User: How does this 70-residue minibinder sit on its target, a Streptomyces transcriptional regulator?

Target: MRGMPPDDTADLARYRAKYEQRLPARLEELTGPRDGAVELPLHVAWSGLRTFRLDQPRQRMGLYRTVLAEGLHDDLCAYLDHELLRAQWPILRTLVSPTVREVWESHFPQLHPTASGAPPHRDSKPGACDGR

Starting design: GPEEELAEDLRVVTFYIPMLMDAFETGNPRESLRALRNLYKRYEKKPRPARLIRKNIRIFEKMLREKEAQ

Computed backbone of the complex, before any changes:
Amino acid sequence: MRGMPPDDTADLARYRAKYEQRLPARLEELTGPRDGAVELPLHVAWSGLRTFRLDQPRQRMGLYRTVLAEGLHDDLCAYLDHELLRAQWPILRTLVSPTVREVWESHFPQLHPTASGAPPHRDSKPGACDGR
Amino acid sequence: GPEEELAEDLRVVTFYIPMLMDAFETGNPRESLRALRNLYKRYEKKPRPARLIRKNIRIFEKMLREKEAQ
């Protein structure tokens, strides 16, 4: 911190620590709803859209982005499902701030696309290019 | 840098606009328009994201007027 502007480095460290404090201990603690409609409390949905339909992929993605950005620990656990979070993460990681992305990826190896949670596939030989 | 920040802002805006249109069409048109206006307030000092959001506010307002005229 010595000789550095406090708004850049110190603020980033405080900002990162804020998001780290919200994390579940394990990703599997995220047991939120997987279907139906979800209504967020106002402290999370202060931007105006409160209701998200989980059968609509864009609305589900919007719910997840909103809770990742604005939710506290209990909100994350109540509204996110760990399997849906992992499935949506390739897009979600481009929608959240770099700090949120780094905090979650550094603490949860399941969020990496080639991690142990992804089934092996024949990625180097796509057999469907000929129609079968 | 500023170029990366713009790209991130546009990714967020171009994601939320279609999501709010889906919400408009599925029975929450006034809530969706309110959310789009709040998105505008978040980006109002950033010319390119703000312009894109403002164009869509006008579209949503027109769609709402047509819906209510029936």
């Amino acid at each position: 911190m010595r000789g550095m502007p406090p708004d850049d480095t110190a603020d980033l460290a405080r900002y990162r620590a804020k998001y780290e404090q919200r994390l579940p201990a394990r990703l599997e603690e995220l047991t939120g709803p997987r279907d139906g409609a979800v209504e967020l409390p106002l402290h999370v949905a202060w931007s105006g859209l409160r209701t998200f339909r989980l059968d609509q992929p864009r609305q589900r993605m919007g719910l997840y982005r909103t809770v990742l950005a604005e939710g506290l620990h209990d909100d994350l656990c109540a509204y996110l499902d760990h399997e849906l979070l992992r499935a949506q993460w390739p897009i979600l990681r481009t929608l959240v701030s770099p700090t949120v992305r780094e905090v979650w990826e550094s603490h949860f190896p399941q969020l990496h696309p080639t991690a142990s949670g992804a089934p092996p596939h024949r990625d180097s030989k796509p057999g469907a290019c000929d129609g079968r | 840098g500023p170029e990366e920040e713009l790209a991130e802002d546009l990714r967020v805006v171009t994601f939320y606009i279609p999501m709010l249109m889906d919400a408009f069409e599925t029975g929450n048109p006034r809530e969706s328009l309110r959310a789009l206006r709040n998105l505008y307030k978040r980006y109002e000092k950033k010319p390119r994201p703000a312009r894109l959001i403002r164009k869509n506010i006008r579209i949503f307002e027109k769609m709402l007027r047509e819906k209510e005229a029936q």

Model: All structures and outcomes here are computed, not measured. On binder helix 1, Phe15 rests against target Met61, Gly62 and Leu95, Tyr16 meets target Arg65 and Thr66, and Met19 lies against target Leu49, Arg58 and Gln59. Binder Asp22 forms a salt bridge with that Arg58. Helix 2 follows the target loop carrying Trp46, Ser47 and Leu49. This design is the initial running best.

User: In the first round, where does the binder mutation Arg42Tyr land?

Model: On par, by prediction. On helix 2, the arginine touches target Trp46 but sits near the like charge of target Arg65. Tyrosine trades both for packing against target Met1, so gains and losses may cancel. The starting design stays.

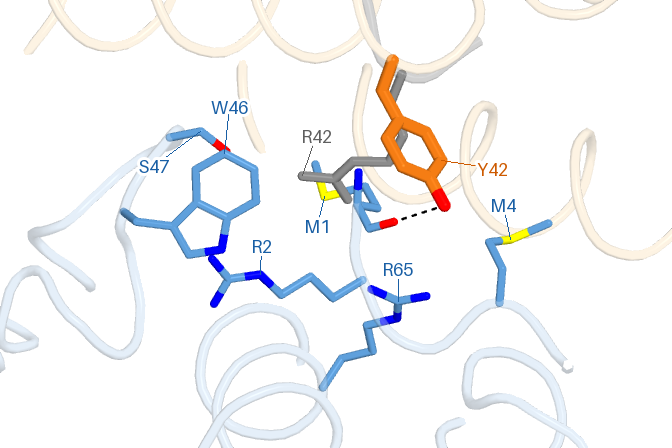
Arg42Tyr, with the old side chain gray, the new one orange and target residues blue, including Met1, Trp46 and Arg65. In every panel, a dashed line is a polar contact in that particular model; a bond that most other predictions lack is treated as absent in the text.

User: Verdict on Arg11Tyr + Leu20Glu?

Model: Strongly detrimental in the prediction, so it is dropped. On helix 1, Arg11 hydrogen-bonds to the backbone of target Thr94, and Leu20 touches target Leu49. The variant cannot be placed reliably, leaving its contacts unknown. A charge beside leucine may be costly, but either mutation could be responsible.

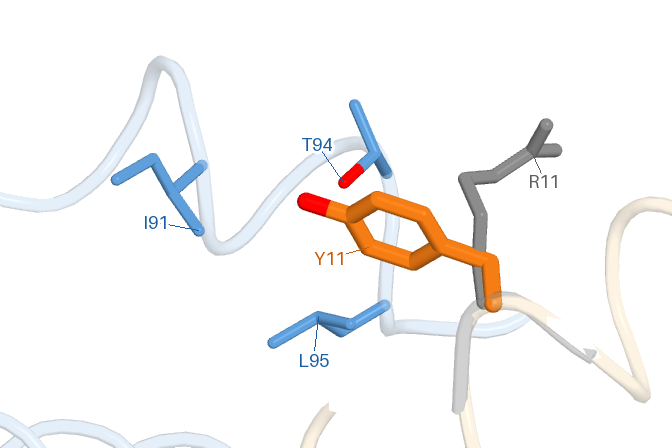
Arg11Tyr, overlaid on the earlier design's pose, with target Ile91, Thr94 and Leu95.

User: Does Glu8Lys improve complementarity at the interface?

Model: No, predicted binding is about unchanged. This helix 1 glutamate only grazes target Pro98, and lysine only brushes target Thr94, Leu95 and Val96. Neither seems engaged enough for its charge to matter, and Glu8 stays.

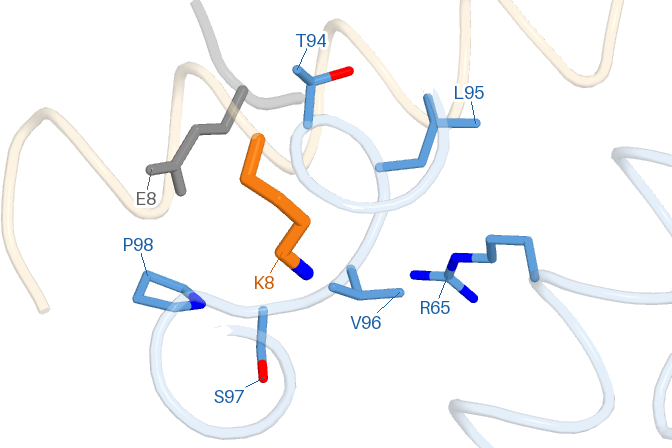
Glu8Lys beside the target stretch from Thr94 to Pro98.

User: Describe the binding consequence of Glu8His + Arg11Thr in brief.

Model: A large predicted improvement, making this the running best. His8 takes over Arg11's hydrogen bond to the backbone of target Thr94 and lays its ring against target Leu95, while Thr11 hardly reaches either. Binder Tyr16 and Leu39 also gain contact with target Trp46, and binder Ala35 with target Ser47. Histidine's mix of bonding and packing may suit this spot, though the credit belongs to the pair.

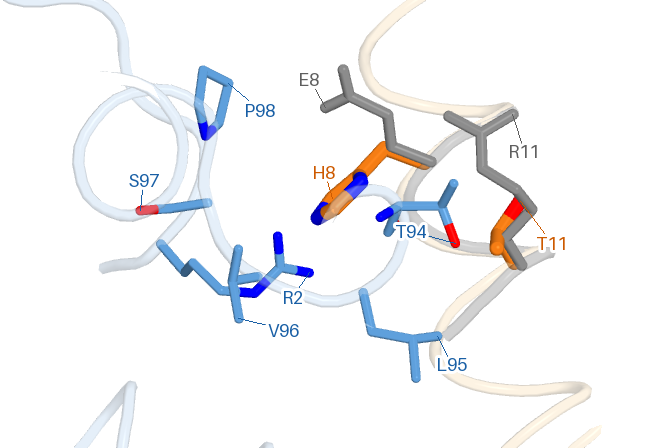
Glu8His + Arg11Thr with target Thr94, Leu95 and Val96.

User: I need a binder at least as good as the running best. Does Arg34Gln clear that bar?

Model: Yes, it is predicted to roughly match it, without replacing it. Either side chain on helix 2 merely skims target Ser47, so there is probably little to gain or lose.

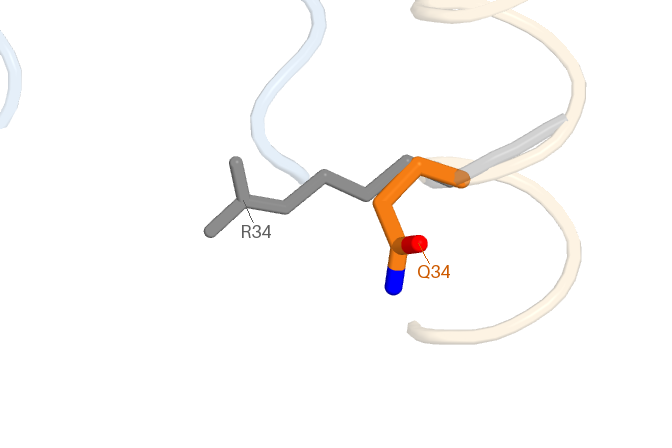
Arg34Gln, with no target residue near enough to draw.

User: Characterise the effect of Val12Phe + Tyr16Asp.

Model: Very unfavourable: modelled binding suffers, and the pair is dropped. On helix 1, position 12 shifts from target Leu95 to target Arg65. Asp16 forms a salt bridge with that arginine, but gives up tyrosine's packing against target Trp46 and Arg65 and its hydrogen bond to target Thr66. A charge pair may be a poor substitute for the ring, although the bulkier Phe12 could also hurt.

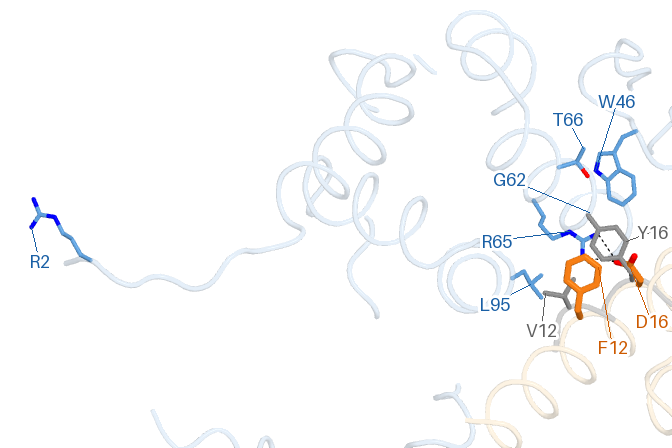
Val12Phe + Tyr16Asp with target Trp46, Arg65, Thr66 and Leu95.

User: Where does Phe15Tyr land relative to the running best?

Model: Far below it in the prediction, so Phe15 stays. The ring still meets target Met61 and Leu95 but leaves target Gly62, and binder Met19 loses target Leu49 and Phe52. The only addition is a hydroxyl, suggesting that this nonpolar patch lacks the room or a bonding partner for one.

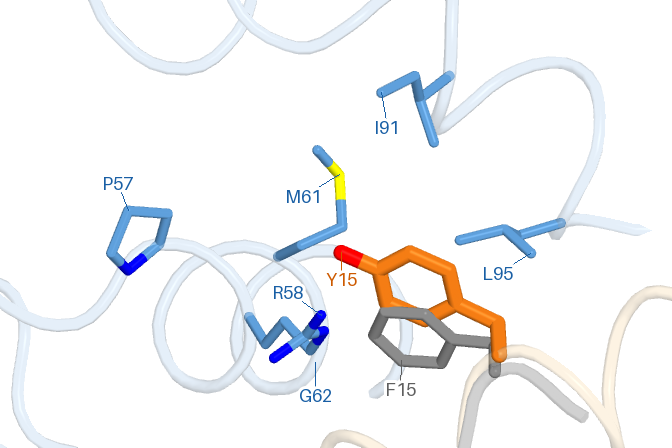
Phe15Tyr with target Met61, Gly62 and Leu95.

User: Verdict on Met19Thr?

Model: Predicted to be strongly detrimental, and not kept. Methionine reaches from helix 1 across target Leu49, Phe52, Arg58, Gln59 and Gly62, whereas threonine retains only Arg58. A short, branched, polar side chain probably cannot fill the space that a long, flexible one does.

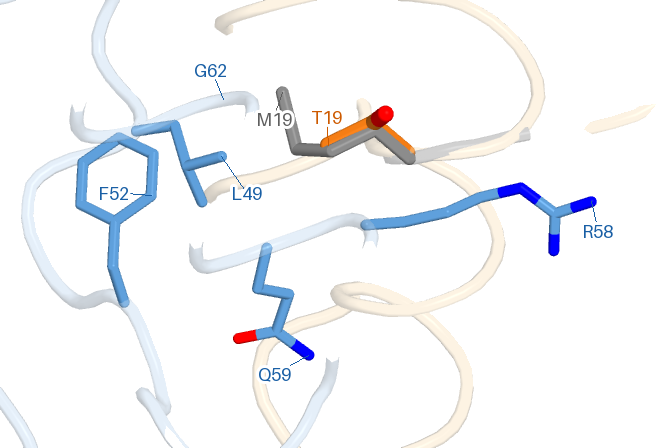
Met19Thr with target Leu49, Phe52, Arg58, Gln59 and Gly62.

User: Does Ser32Met + Arg42Val improve complementarity?

Model: No, computed binding worsens sharply, and neither is kept. In the running best, Ser32 on helix 2 grazes target Leu49, while Arg42 touches target Trp46 and now forms a salt bridge with target Glu70. Valine cannot make that bridge, but the variant's placement is too uncertain to show which mutation does the damage.

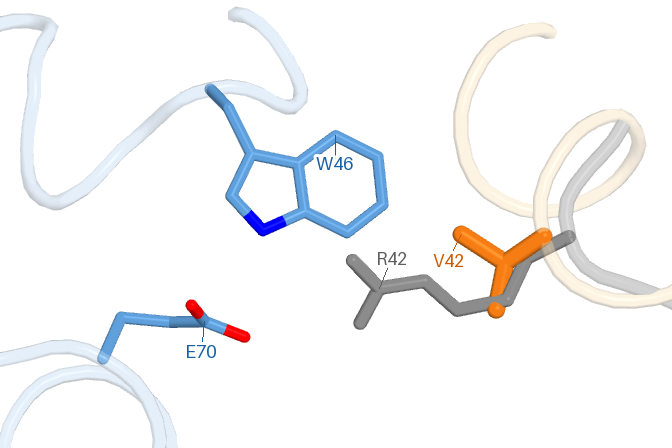
Arg42Val with target Trp46 and Glu70.

User: Sum up the binding consequence of His8Tyr.

Model: A steep predicted decline, so His8 stays. Tyrosine exchanges the backbone hydrogen bond at target Thr94 for bonds at target Leu95 and Ser97, and packs along that stretch. Binder Tyr16 meanwhile loses target Trp46. The new contacts look ample and do not explain the drop, though the longer side chain may shift helix 1.

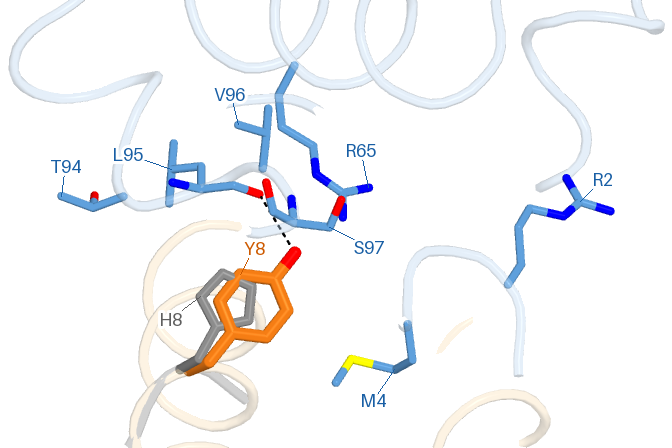
His8Tyr with target Thr94, Leu95, Val96 and Ser97.

User: Is Glu5Tyr + Ser32Glu at least as good as the running best?

Model: No, it is predicted to fall far short and is set aside. Glu5 on helix 1 has no lasting target contact, and Ser32 scarcely reaches target Leu49. No dependable bound arrangement emerges, so contacts cannot explain the loss. Both pairs that enlarge Ser32 fare badly, but neither isolates it.

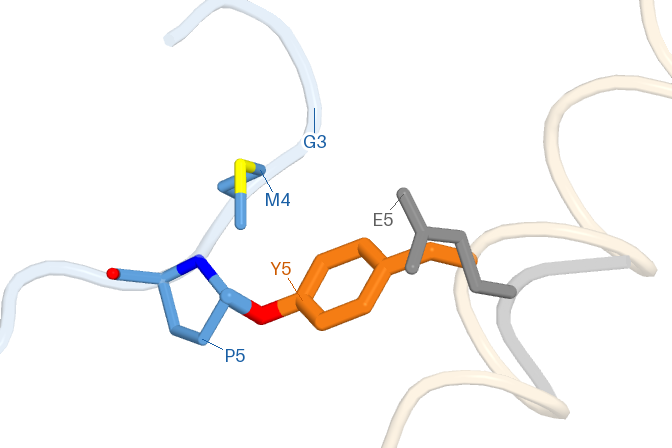
Glu5Tyr with target Gly3, Met4 and Pro5.

User: Characterise the effect of Asn28Gln.

Model: Favourable: predicted binding improves, and this becomes the running best. From the loop between the binder's helices, asparagine only brushes target Thr51. Glutamine hydrogen-bonds to that residue's backbone and rests against target Leu49 and Thr51, although binder Glu31 loses its hold on Leu49. The extra methylene probably brings the amide within reach.

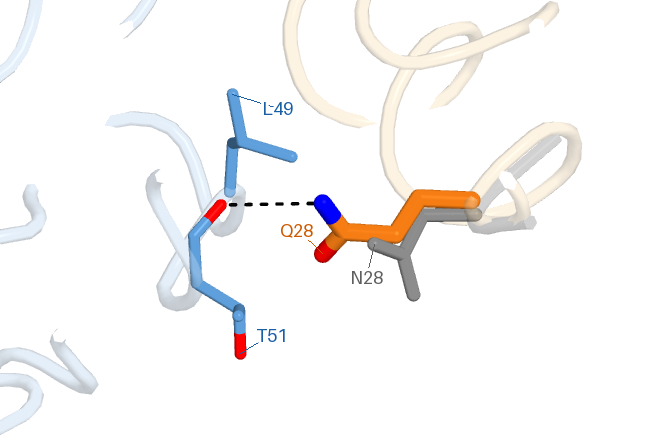
Asn28Gln with target Leu49 and Thr51.

User: Where does Met19His + Arg42Lys land?

Model: Far below the running best, by prediction, so it is dropped. His19 keeps target Leu49, Phe52 and Arg58 but loses Gln59 and Gly62. Lys42 gives up target Trp46 and the salt bridge to target Glu70, and sits near the positive target Arg65. Binder Thr26 also loses its hydrogen bond to target Gln59. Either a polar ring at 19 or a misplaced charge at 42 could account for this.

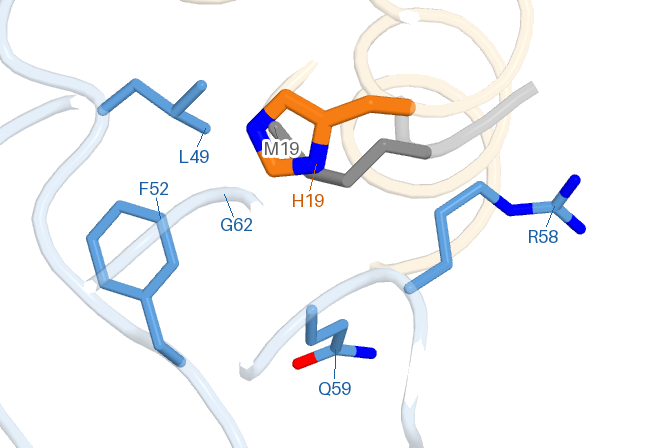
Met19His with target Leu49, Phe52, Arg58, Gln59 and Gly62.

User: Verdict on Ala35Tyr + Arg42Ile?

Model: Detrimental as modelled, and not carried forward. On helix 2, Tyr35 keeps alanine's contact with target Ser47 and adds target Leu49, but Ile42 holds neither target Trp46 nor Glu70. Binder Met19 also loses target Phe52 and Gly62. The added packing may not repay these losses, though the two mutations cannot be separated.

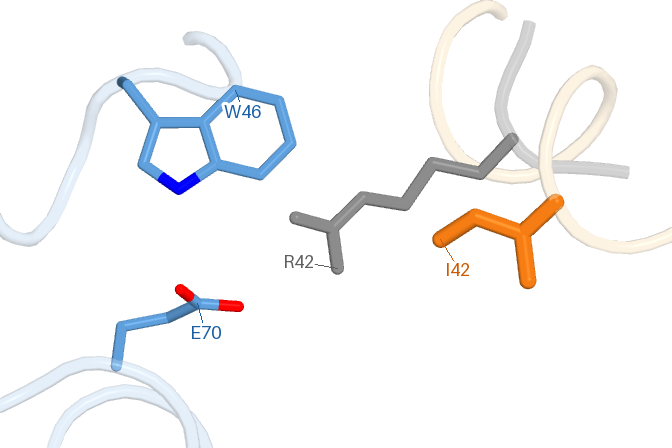
Arg42Ile with target Trp46 and Glu70.

User: Does Ala23Lys improve the fit to the target?

Model: No, predicted binding worsens greatly, and the running best stands. On helix 1, lysine keeps alanine's contact with target Leu49, adds target Gln59 and bonds to the backbone of target Thr51. However, binder Thr26 loses its bond to Gln59 and binder Gln28 its packing against Leu49. The long, charged chain may be crowding its neighbours.

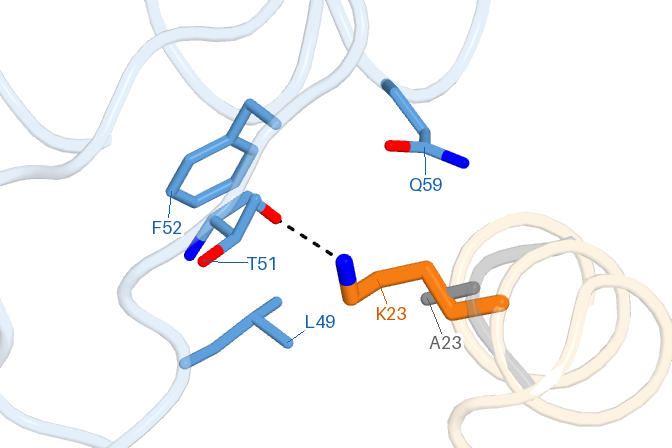
Ala23Lys with target Leu49, Thr51, Phe52 and Gln59.

User: Briefly, what is the consequence of Arg34Gln on the current running best?

Model: Essentially none is predicted. Arginine skims target Ser47 and Gly48, and glutamine only Ser47. The position again looks peripheral, and Arg34 stays.

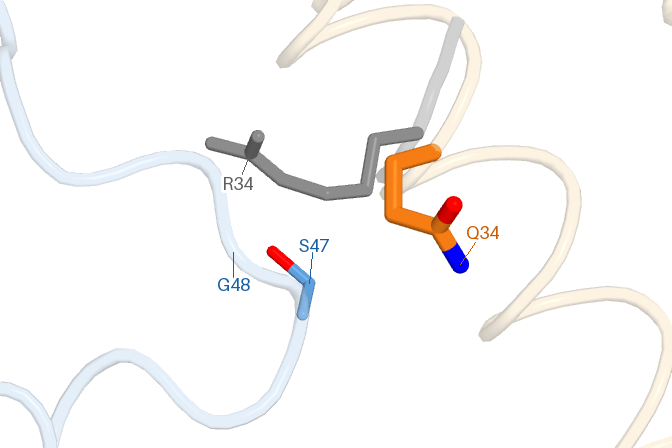
Arg34Gln with target Ser47 and Gly48.

User: Does Ala23Val clear the bar set by the running best?

Model: Yes, it surpasses it in the prediction and takes its place. Valine keeps target Leu49 and adds target Gln59, even as binder Met19 loses target Leu49, Phe52 and Gly62. Since lysine also reaches Gln59, the benefit probably lies in doing so with a compact, nonpolar side chain.

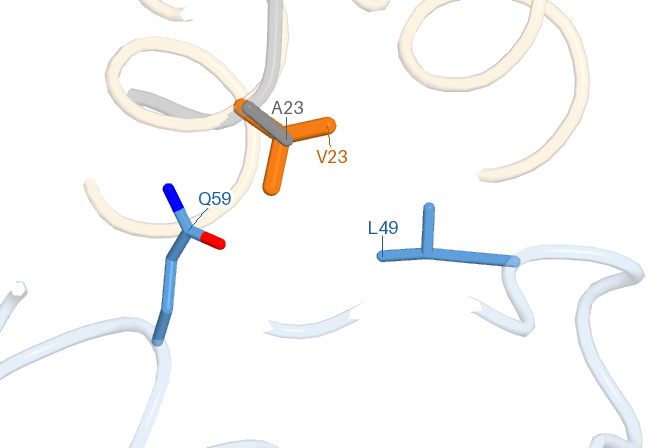
Ala23Val with target Leu49 and Gln59.

User: Characterise the effect of Pro18Gly.

Model: Neutral: expected binding is about the same, so Pro18 stays on helix 1. Proline's packing against target Arg58 gives way to a hydrogen bond from the glycine backbone. Binder Phe15 gains contact with that arginine and binder Met19 with target Leu49, perhaps making up for the missing ring.

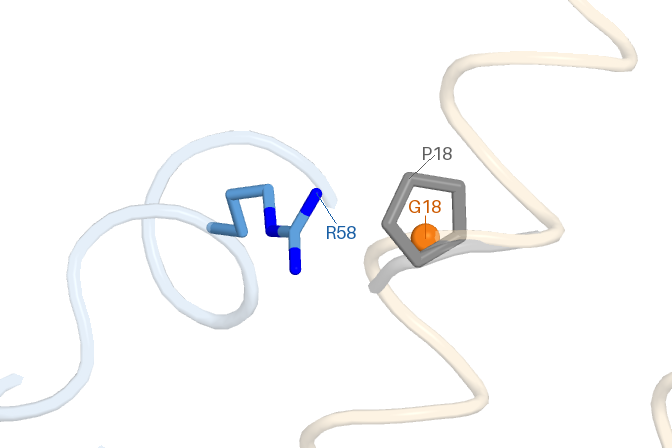
Pro18Gly with target Arg58.

User: Which design is best overall?

Model: The one carrying Glu8His + Arg11Thr + Ala23Val + Asn28Gln. It is predicted to be far better than the start, with a confidently modelled interface.

Its sequence: GPEEELAHDLTVVTFYIPMLMDVFETGQPRESLRALRNLYKRYEKKPRPARLIRKNIRIFEKMLREKEAQ

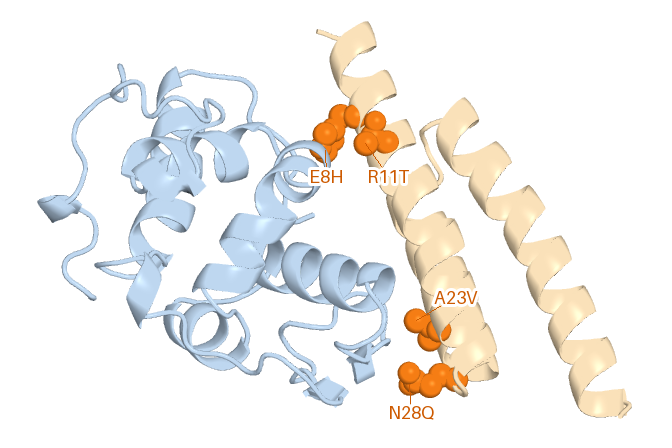
The whole complex, with the target pale blue, the binder pale orange and side chains that differ from the start as orange spheres.

User: What does this target want from a binder?

Model: The predictions favour a closely fitted, mostly nonpolar face on helix 1. That means phenylalanine at 15 against target Met61, Gly62 and Leu95, a long, flexible methionine at 19 along target Arg58 and Gln59, and a compact valine at 23 against target Leu49 and Gln59. Val12 on target Leu95 and an aromatic Tyr16 on target Trp46 and Arg65 also look worth keeping, though they are only changed together.

Around that face, they favour polar side chains sized to reach the target's backbone: His8 to target Thr94 and Val96, alongside binder Thr11, and Gln28 to target Thr51. The best design also pairs binder Asp22, Thr26 and Asn38 with target Arg58, Gln59 and Ser47 respectively, although no round varies them. Binder Leu39 and Arg42 cover target Trp46, with Arg42 also bridging to target Glu70. The case for that arginine is less firm, since tyrosine is neutral in the starting design and its other replacements come in pairs.

The predictions disfavour a hydroxyl on the ring at binder position 15, a short polar residue at 19, a long charged one at 23 and tyrosine at 8. Those last two both add contacts of their own while neighbours lose theirs, so judge each mutation across the whole interface.